# Designing a minibinder against a galectin

The target is a galectin from *Microcaecilia unicolor*.

Target sequence: MATDSRISVDHRLNGILIPHSIVTILGKIKPDPDRLGIDFRKDNRNICFHFDVRFKGSKKIVCNNLKDDVYGIEEIKSDISPFSPGKTFKIDIECMEDCFKVSVDDNYLLTFNARMKPLKDINHINIWGDIEFSGCLITLK

Starting binder sequence: VRLERRREGERRIAELVAPDGRVLLRVEALGNTLYFQAVPDPNSPLVEEGEAEYEAELQEMERRARQ

Backbone model:
């Protein structure tokens, strides 16, 4: 799946995402989107948190991990209502010691419990999909 | 490809800039927050040439933000 914009926040934030750091992603969903995604990566083969909004087919939000190129068990939310074609969005992901807490436009969406620890090894955030990317903020504690 | 740094008041700004002057990567630090704004061509092959220096600057900005 190709994307029109991609950002890589590639630095070691020793402790910055754990605990209490907040990653805020700002953008606008394209008029005819297929997918929007956010990956919190340790490296090219390992994703600690894969957050994947699917607009076509069975509309859903899929959360998972990738360990040595193998996806784990999907956690699915069947309602994508915070995400609408053409709409601007603000996604806040609070990176806690044991989980990721996701809010959209200041409303709670879901919590994904960590499967791959320690989370402080996350050094790369990949933002992808059918969006117009505006910016990413990392609020440190 | 070069890393440029500047201050605008309390805001610290770092940019990875192509030889033709295009901004390839940009980060701003203010208080405890790092801001990564959209740039025209974030996937330019030229990013790889300056990525290590840019990443080192990000680490320094993080270190300062935690003080």
């Amino acid at each position: 799946m190709a994307t029109d914009s991609r950002i890589s926040v590639d630095h070691r934030l020793n402790g910055i995402l754990i605990p209490h750091s907040i990653v805020t992603i700002l953008g606008k969903i394209k008029p005819d989107p297929d997918r929007l995604g956010i990956d919190f990566r340790k490296d090219n083969r390992n994703i600690c948190f894969h957050f994947d909004v699917r607009f076509k087919g069975s509309k859903k939000i899929v959360c998972n991990n990738l360990k040595d190129d193998v996806y784990g068990i999907e956690e699915i939310k069947s309602d994508i209502s915070p995400f609408s074609p053409g709409k601007t969005f603000k996604i806040d992901i609070e990176c806690m010691e044991d989980c990721f807490k996701v809010s959209v436009d200041d409303n709670y969406l879901l919590t994904f419990n960590a499967r791959m620890k320690p989370l402080k090894d996350i050094n790369h955030i990949n933002i992808w999909g059918d969006i117009e990317f505006s910016g990413c903020l990392i609020t440190l504690k | 490809v070069r890393l440029e740094r500047r201050r605008e008041g309390e805001r610290r700004i770092a940019e990875l800039v192509a030889p033709d002057g295009r901004v390839l990567l940009r980060v701003e630090a203010l208080g405890n927050t790092l801001y990564f704004q959209a740039v025209p061509d974030p996937n330019s092959p030229l990013v790889e040439e300056g990525e290590a220096e840019y990443e080192a600057e990000l680490q320094e900005m993080e270190r300062r933000a935690r003080q």

All structures and binding effects described here are predicted by computation rather than measured in a laboratory.

## Trial 1: L58S

Leu58, in the binder's helix, has no steady contact with the target. What happens when it becomes serine?

The variant ranks far lower than its parent, the starting design, and has no reliable bound pose. Leucine may support the binder's own hydrophobic packing, which a small polar residue would do poorly. The parent stays in place until a variant outranks it.

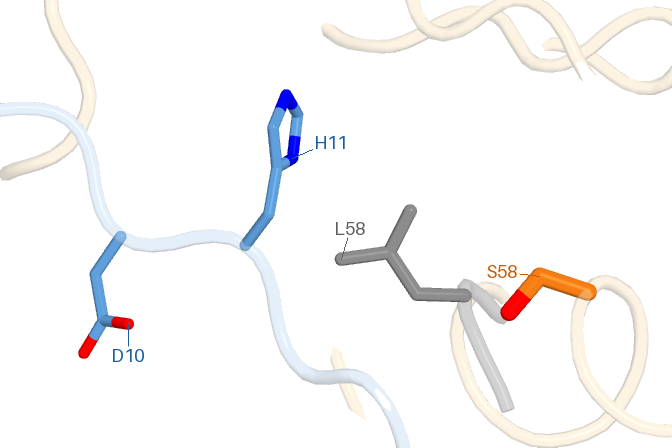
L58S is shown near target Asp10 and His11, with the old side chain gray, the new one orange and target residues blue. In every panel, a dashed line is a polar contact in that particular model; the text counts only contacts that most of the models share.

## Trial 2: L34V and N43Q

Leu34, on the binder's fourth strand, shares a backbone hydrogen bond with target Ile138, while loop residue Asn43 makes no steady contact. How do valine and glutamine fare?

They come out far behind in the prediction, with no dependable pose. Valine can form the same backbone bond, so side-chain shape may matter, although either mutation could be responsible.

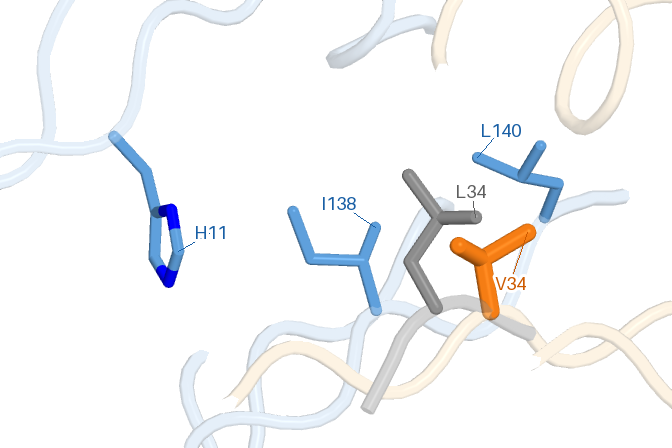
L34V is shown with target His11, Ile138 and Leu140.

## Trial 3: Y35F and F36R

On that strand, binder Tyr35 rests against target Leu137. Its neighbor Phe36 contacts target His11, Cys136 and Ile138 and pairs backbones with Cys136. What follows from Y35F with F36R?

The pair is predicted to impair binding severely, leaving the binder's placement uncertain. Putting a charge on a largely nonpolar patch seems costlier than losing a hydroxyl, but the two are not separated.

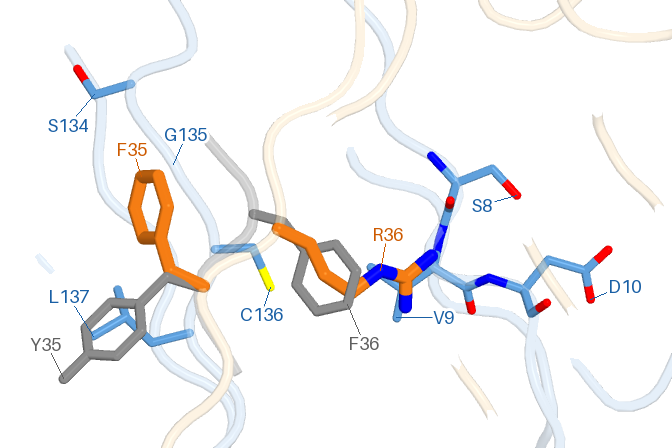
Y35F and F36R are overlaid on the parent's pose near target Val9, Cys136 and Leu137.

## Trial 4: E62D and R66K

In the binder's helix, Glu62 lies against target Ile16 and Leu140, and Arg66 grazes Ile16 and Lys141. How do two mutations that preserve charge compare?

This variant ranks lower, and its contacts cannot be assigned. Aspartate holds its charge closer to the backbone and favors helices less than glutamate, which may contribute.

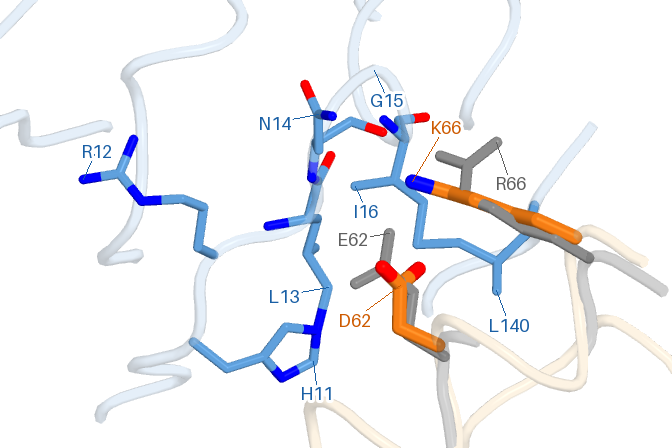
E62D and R66K are overlaid on the parent's pose near target Ile16 and Leu140.

## Trial 5: L58D and E62I

Binder Leu58 lacks a steady partner, whereas Glu62 meets target Ile16 and Leu140. What if the first becomes acidic and the second hydrophobic?

The result is a much poorer predicted binder without a settled pose. Since L58S alone is very costly, losing leucine could explain this, whatever isoleucine contributes.

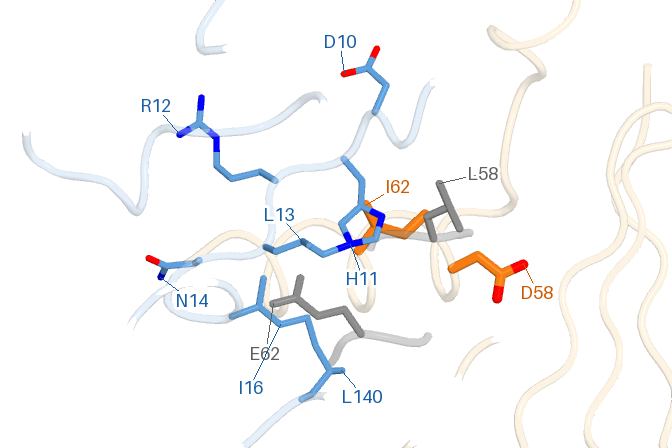
L58D and E62I are overlaid on the parent's pose beside target Leu13, Ile16 and Leu140.

## Trial 6: L34T and Q37F

Binder Leu34 pairs with the backbone of target Ile138, and Gln37, farther along the strand, brushes Phe133 and Ser134. Where do threonine and phenylalanine place the design?

It ranks far worse, and no trustworthy complex emerges. Threonine suits strands but offers less nonpolar surface than leucine, a possible cost that cannot be separated from the added ring.

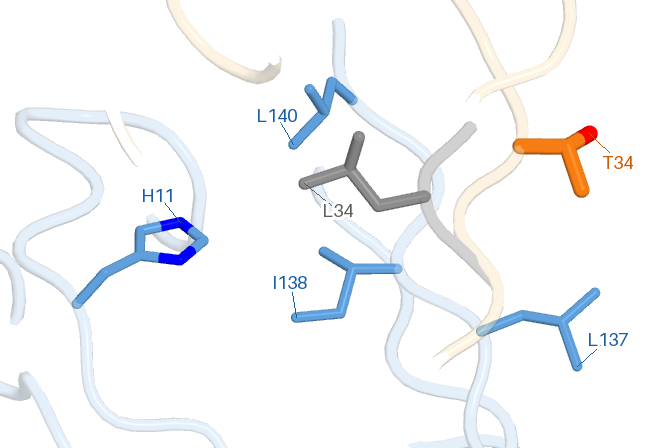
L34T is overlaid on the parent's pose near target His11, Ile138 and Leu140.

## Trial 7: A38R and L58H

Ala38, in a binder loop, sits against target Phe133, while Leu58 has no consistent target contact. What do arginine and histidine do here?

They are predicted to impair binding greatly, and the pose is unresolved. Arginine may crowd the space alanine occupies, and histidine may be too polar to replace leucine.

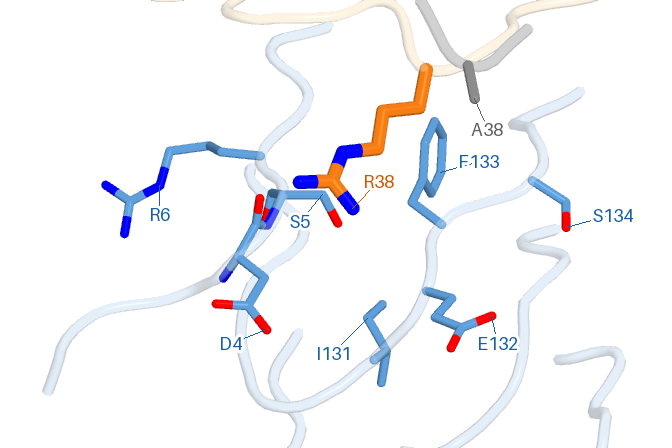
A38R is overlaid on the parent's pose near target Glu132, Phe133 and Ser134.

## Trial 8: N32S and F36V

Binder loop residue Asn32 hydrogen-bonds to the backbone of target Leu140, and Phe36 covers target His11, Cys136 and Ile138. What is the effect of shrinking both?

The variant comes out behind in the prediction, with no clear docking arrangement. Valine is hydrophobic but probably fills the ring's space incompletely, and serine may not reproduce asparagine's hydrogen bonding.

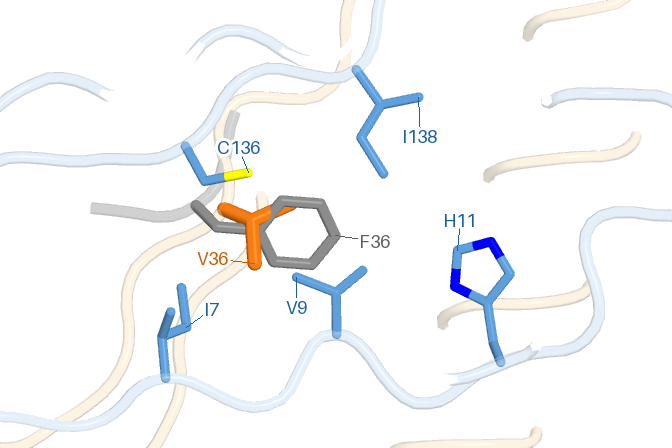
F36V is overlaid on the parent's pose beside target His11, Cys136 and Ile138.

## Trial 9: L34Q and F36W

Binder Leu34 and Phe36 pair with target Ile138 and Cys136, respectively, and the ring also meets His11. How does a polar residue at 34 combine with a larger ring at 36?

The combination ranks much lower and cannot be placed reliably. Tryptophan may be too bulky, glutamine too polar, or both.

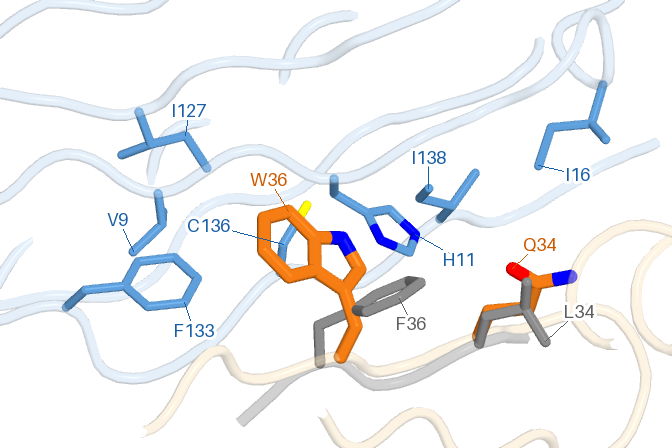
L34Q and F36W are shown with target His11, Cys136 and Ile138.

## Trial 10: L58N and R66N

Binder Leu58 makes no lasting target contact, and Arg66 only skims target Ile16 and Lys141. What if both become asparagine?

This design falls far behind in the prediction, its interface undefined. Asparagine is a poor helix former, and the result again suggests a need for hydrophobic bulk at 58.

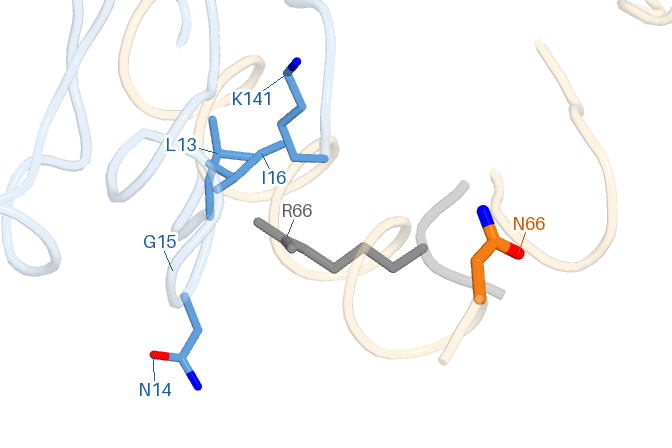
R66N is overlaid on the parent's pose near target Ile16 and Lys141.

## Trial 11: L34I and F36S

Binder Leu34 bonds to the backbone of target Ile138, which Phe36 also touches, along with His11 and Cys136. How do isoleucine and serine perform?

They make a far poorer predicted binder with no convincing pose. Serine plausibly leaves the ring's patch uncovered, though isoleucine's different branching could also matter.

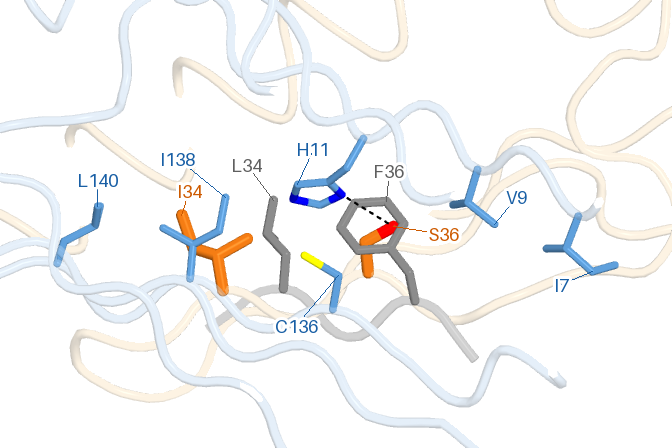
L34I and F36S are shown with target His11, Cys136, Ile138 and Leu140.

## Trial 12: L58Y and E62Q

Binder Leu58 has no regular target partner, and Glu62 leans on target Ile16 and Leu140. What comes of adding a ring at 58 and removing the charge at 62?

The variant ranks worse, and its pose is uncertain. The loss is smaller than with L58S, perhaps because tyrosine retains hydrophobic bulk or because glutamine partly compensates.

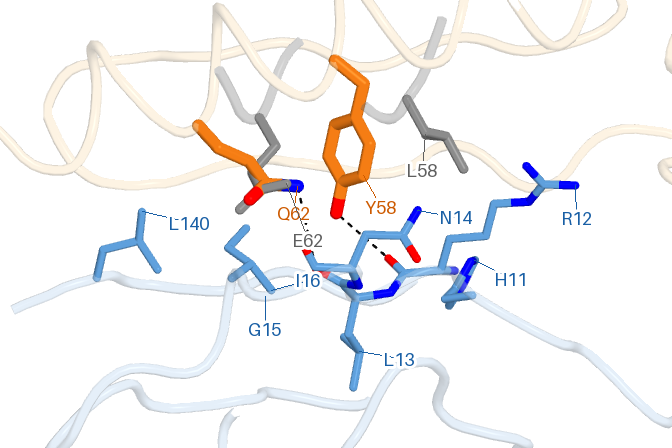
L58Y and E62Q are shown near target Leu13, Ile16 and Leu140.

## Trial 13: F36S and G50A

Binder Phe36 nestles against target His11, Cys136 and Ile138, while helix residue Gly50 has no steady contact. How does F36S fare alongside G50A?

It ranks far lower, again without a dependable complex. Alanine generally stabilizes helices relative to glycine, but any such benefit appears too small to offset losing the ring.

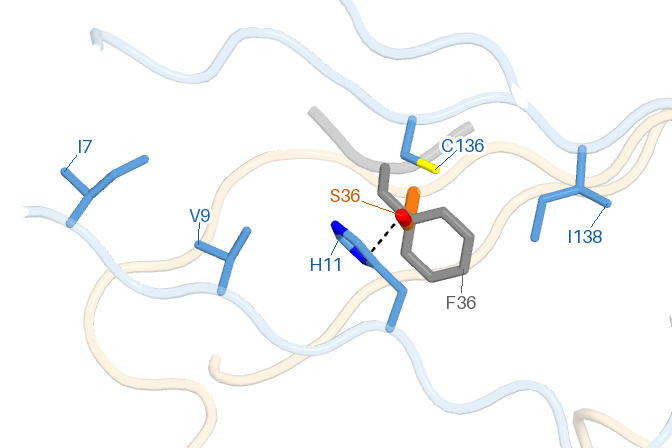
F36S is shown with target Val9, His11, Cys136 and Ile138.

## Trial 14: L34F and L58F

Binder Leu34 holds target Ile138 through its backbone, and Leu58 has no stable target contact. What happens when both become phenylalanine?

The design comes out behind in the prediction, with no assured pose. It loses less than the other variants at 34, suggesting that large nonpolar residues preserve some of leucine's role.

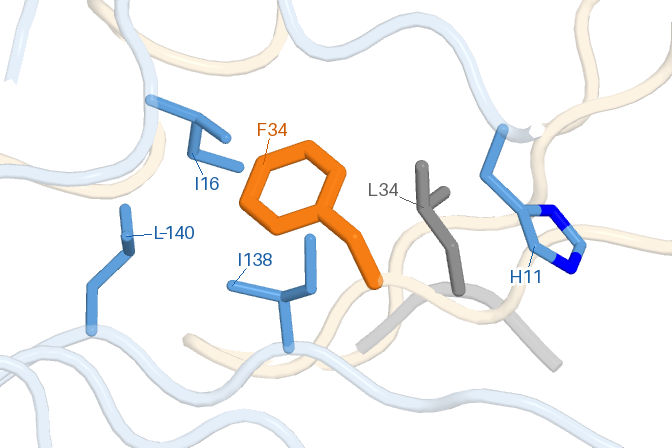
L34F is shown with target His11, Ile16, Ile138 and Leu140.

## Trial 15: E62A

Binder Glu62 presses against target Ile16 and Leu140. What does trimming it to alanine do?

The mutation is predicted to improve binding greatly, and this variant becomes the parent. Ala62 still contacts target Ile16. Elsewhere on the helix, Leu58 now meets target Leu13, Gln59 hydrogen-bonds to the backbone of target Asn14, and Arg66 rests on target Ile18.

A small, helix-friendly methyl group probably lets the helix settle onto a hydrophobic surface that suits a carboxylate poorly. The aspartate, isoleucine and glutamine tried earlier are all larger, though each comes with a second mutation.

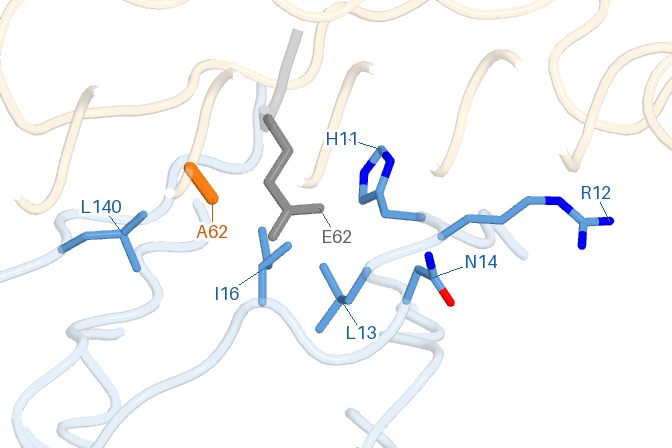
E62A is shown with target Leu13, Asn14, Ile16 and Leu140.

## Trial 16: P42Q and R66A

Binder loop residue Pro42 has no steady contact. Arg66 now touches target Ile18 and Leu140 and hydrogen-bonds to the backbone of Ile16. How do glutamine and alanine compare?

The pair ranks higher and is carried forward. Gln42 hydrogen-bonds to the backbone of target Asp10, while Ala66 only brushes Ile18 and Leu140. Binder Leu25 and Ala38 gain contacts with target Arg12 and Val9, respectively. The benefit may come from the loop's new bond, from removing a charge beside nonpolar residues, or from both.

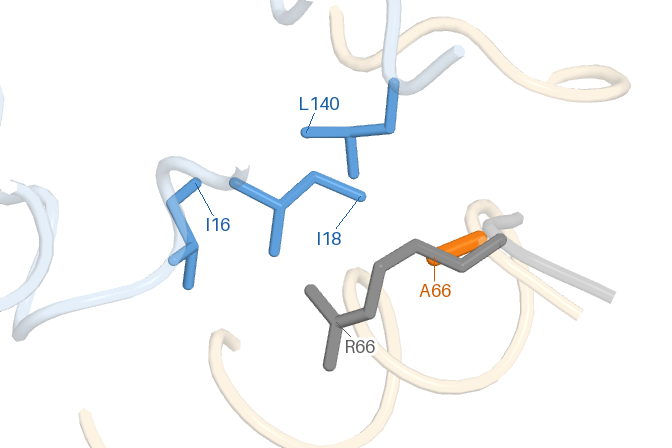
R66A is shown with target Ile16, Ile18 and Leu140.

## Trial 17: E51R

Glu51, in the binder's helix, forms a salt bridge with target Arg12. What follows when it becomes arginine?

The variant ranks worse, so Glu51 stays. Arg51 lies against target Arg12, bringing like charges together. Binder Ala38 gains packing and a backbone hydrogen bond with target Ser134, and binder Glu55 reaches Arg12. However, binder Leu25, Leu34 and Ala38 lose their packing with target Arg12, Leu140 and Val9, respectively. Trading attraction for repulsion is the likeliest cause.

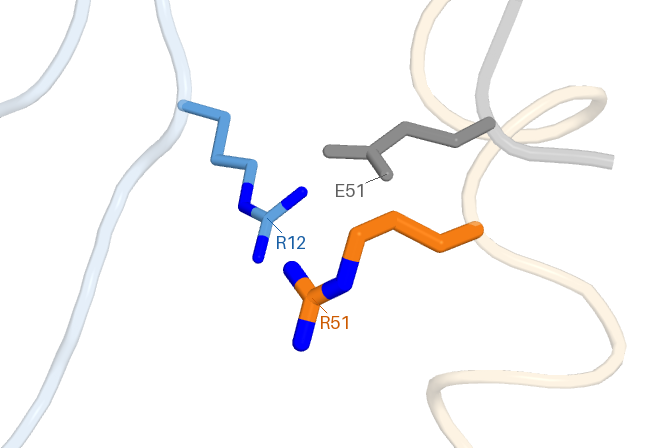
E51R is shown beside target Arg12.

## Trial 18: F36D and Q42L

Binder Phe36 still covers target His11, Cys136 and Ile138, and Gln42 bonds to the backbone of target Asp10. What do aspartate and leucine bring?

They yield a much poorer predicted binder with no reliable pose, and neither is kept. Aspartate probably pays heavily for burying its charge, and leucine's side chain cannot hydrogen-bond.

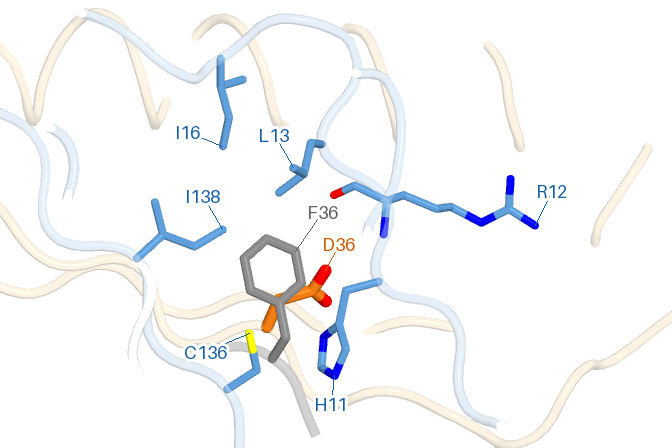
F36D is shown with target His11, Cys136 and Ile138.

## Trial 19: Q37P and Q59Y

Binder strand residue Gln37 lightly touches target His11 and Phe133, and helix residue Gln59 bonds to the backbone of target Asn14. How do proline and tyrosine fare?

They come out ahead in the prediction, and both are kept. Pro37 grazes target Ser134, and Tyr59 skims Asn14 and Ile16 without the old bond. Binder Gln42 gains packing with target Val9, Asn43 a hydrogen bond to the backbone of target Ser8, and Glu55 packing with target Arg12. Binder Leu25, Leu34 and Ala38 lose their packing with target Arg12, Leu140 and Val9.

The mutated residues' own contacts do not explain the gain. Proline may steer the following loop toward the target, but neither mutation is tested alone.

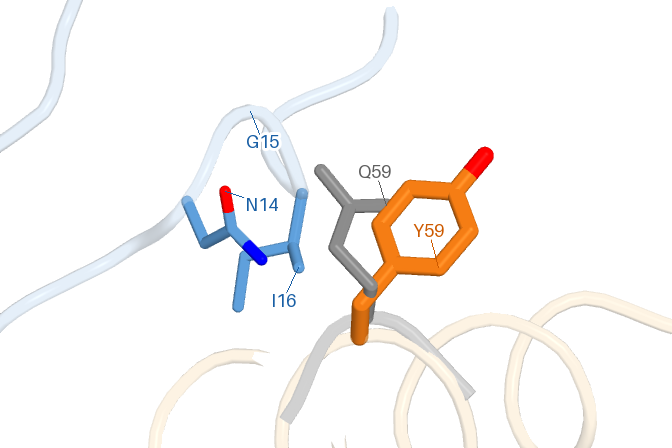
Q59Y is shown with target Asn14, Gly15 and Ile16.

## What the predictions favor

The best design carries Q37P, P42Q, Q59Y, E62A and R66A. It ranks far higher than the start, and its interface is predicted with confidence.

Final binder sequence: VRLERRREGERRIAELVAPDGRVLLRVEALGNTLYFPAVPDQNSPLVEEGEAEYEAELYEMARRAAQ

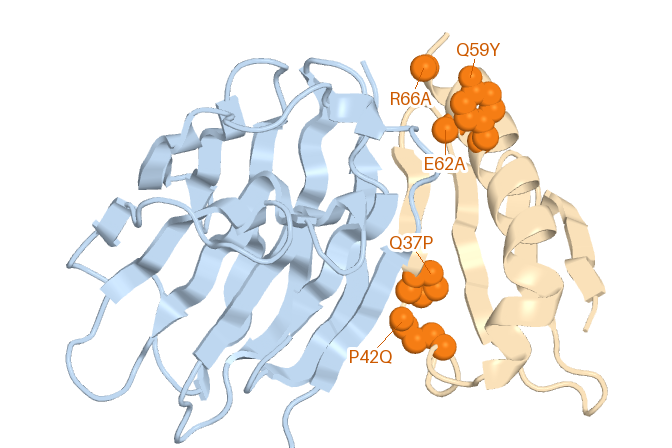
The final complex shows the target in pale blue and the binder in pale orange, with side chains that differ from the start as orange spheres.

The predictions favor a binder that pairs backbones with the target, using Asn32, Leu34 and Phe36 against target Leu140, Ile138 and Cys136. Binder Thr33 and Tyr35 cover target Leu137, and the small Ala38 meets target Phe133. Leucine at 34 and phenylalanine at 36 are the safest choices: every variant replacing either ranks lower, although all carry a second mutation.

Along the binder's helix, they favor leucine at 58 against target Leu13 and Ile16, and a small nonpolar residue at 62, where alanine gives the clearest single gain. Alanine also fits at 66, beside target Leu140. Polar contacts complete the modelled interface, with an acid at 51 facing target Arg12 and hydrogen-bonding residues at 42 and 43 reaching the backbones of target Asp10 and Ser8.

The changes to avoid, by these predictions, are a polar residue at binder position 58, a return to glutamate at 62, a positive charge at 51, and a small or charged replacement for Phe36.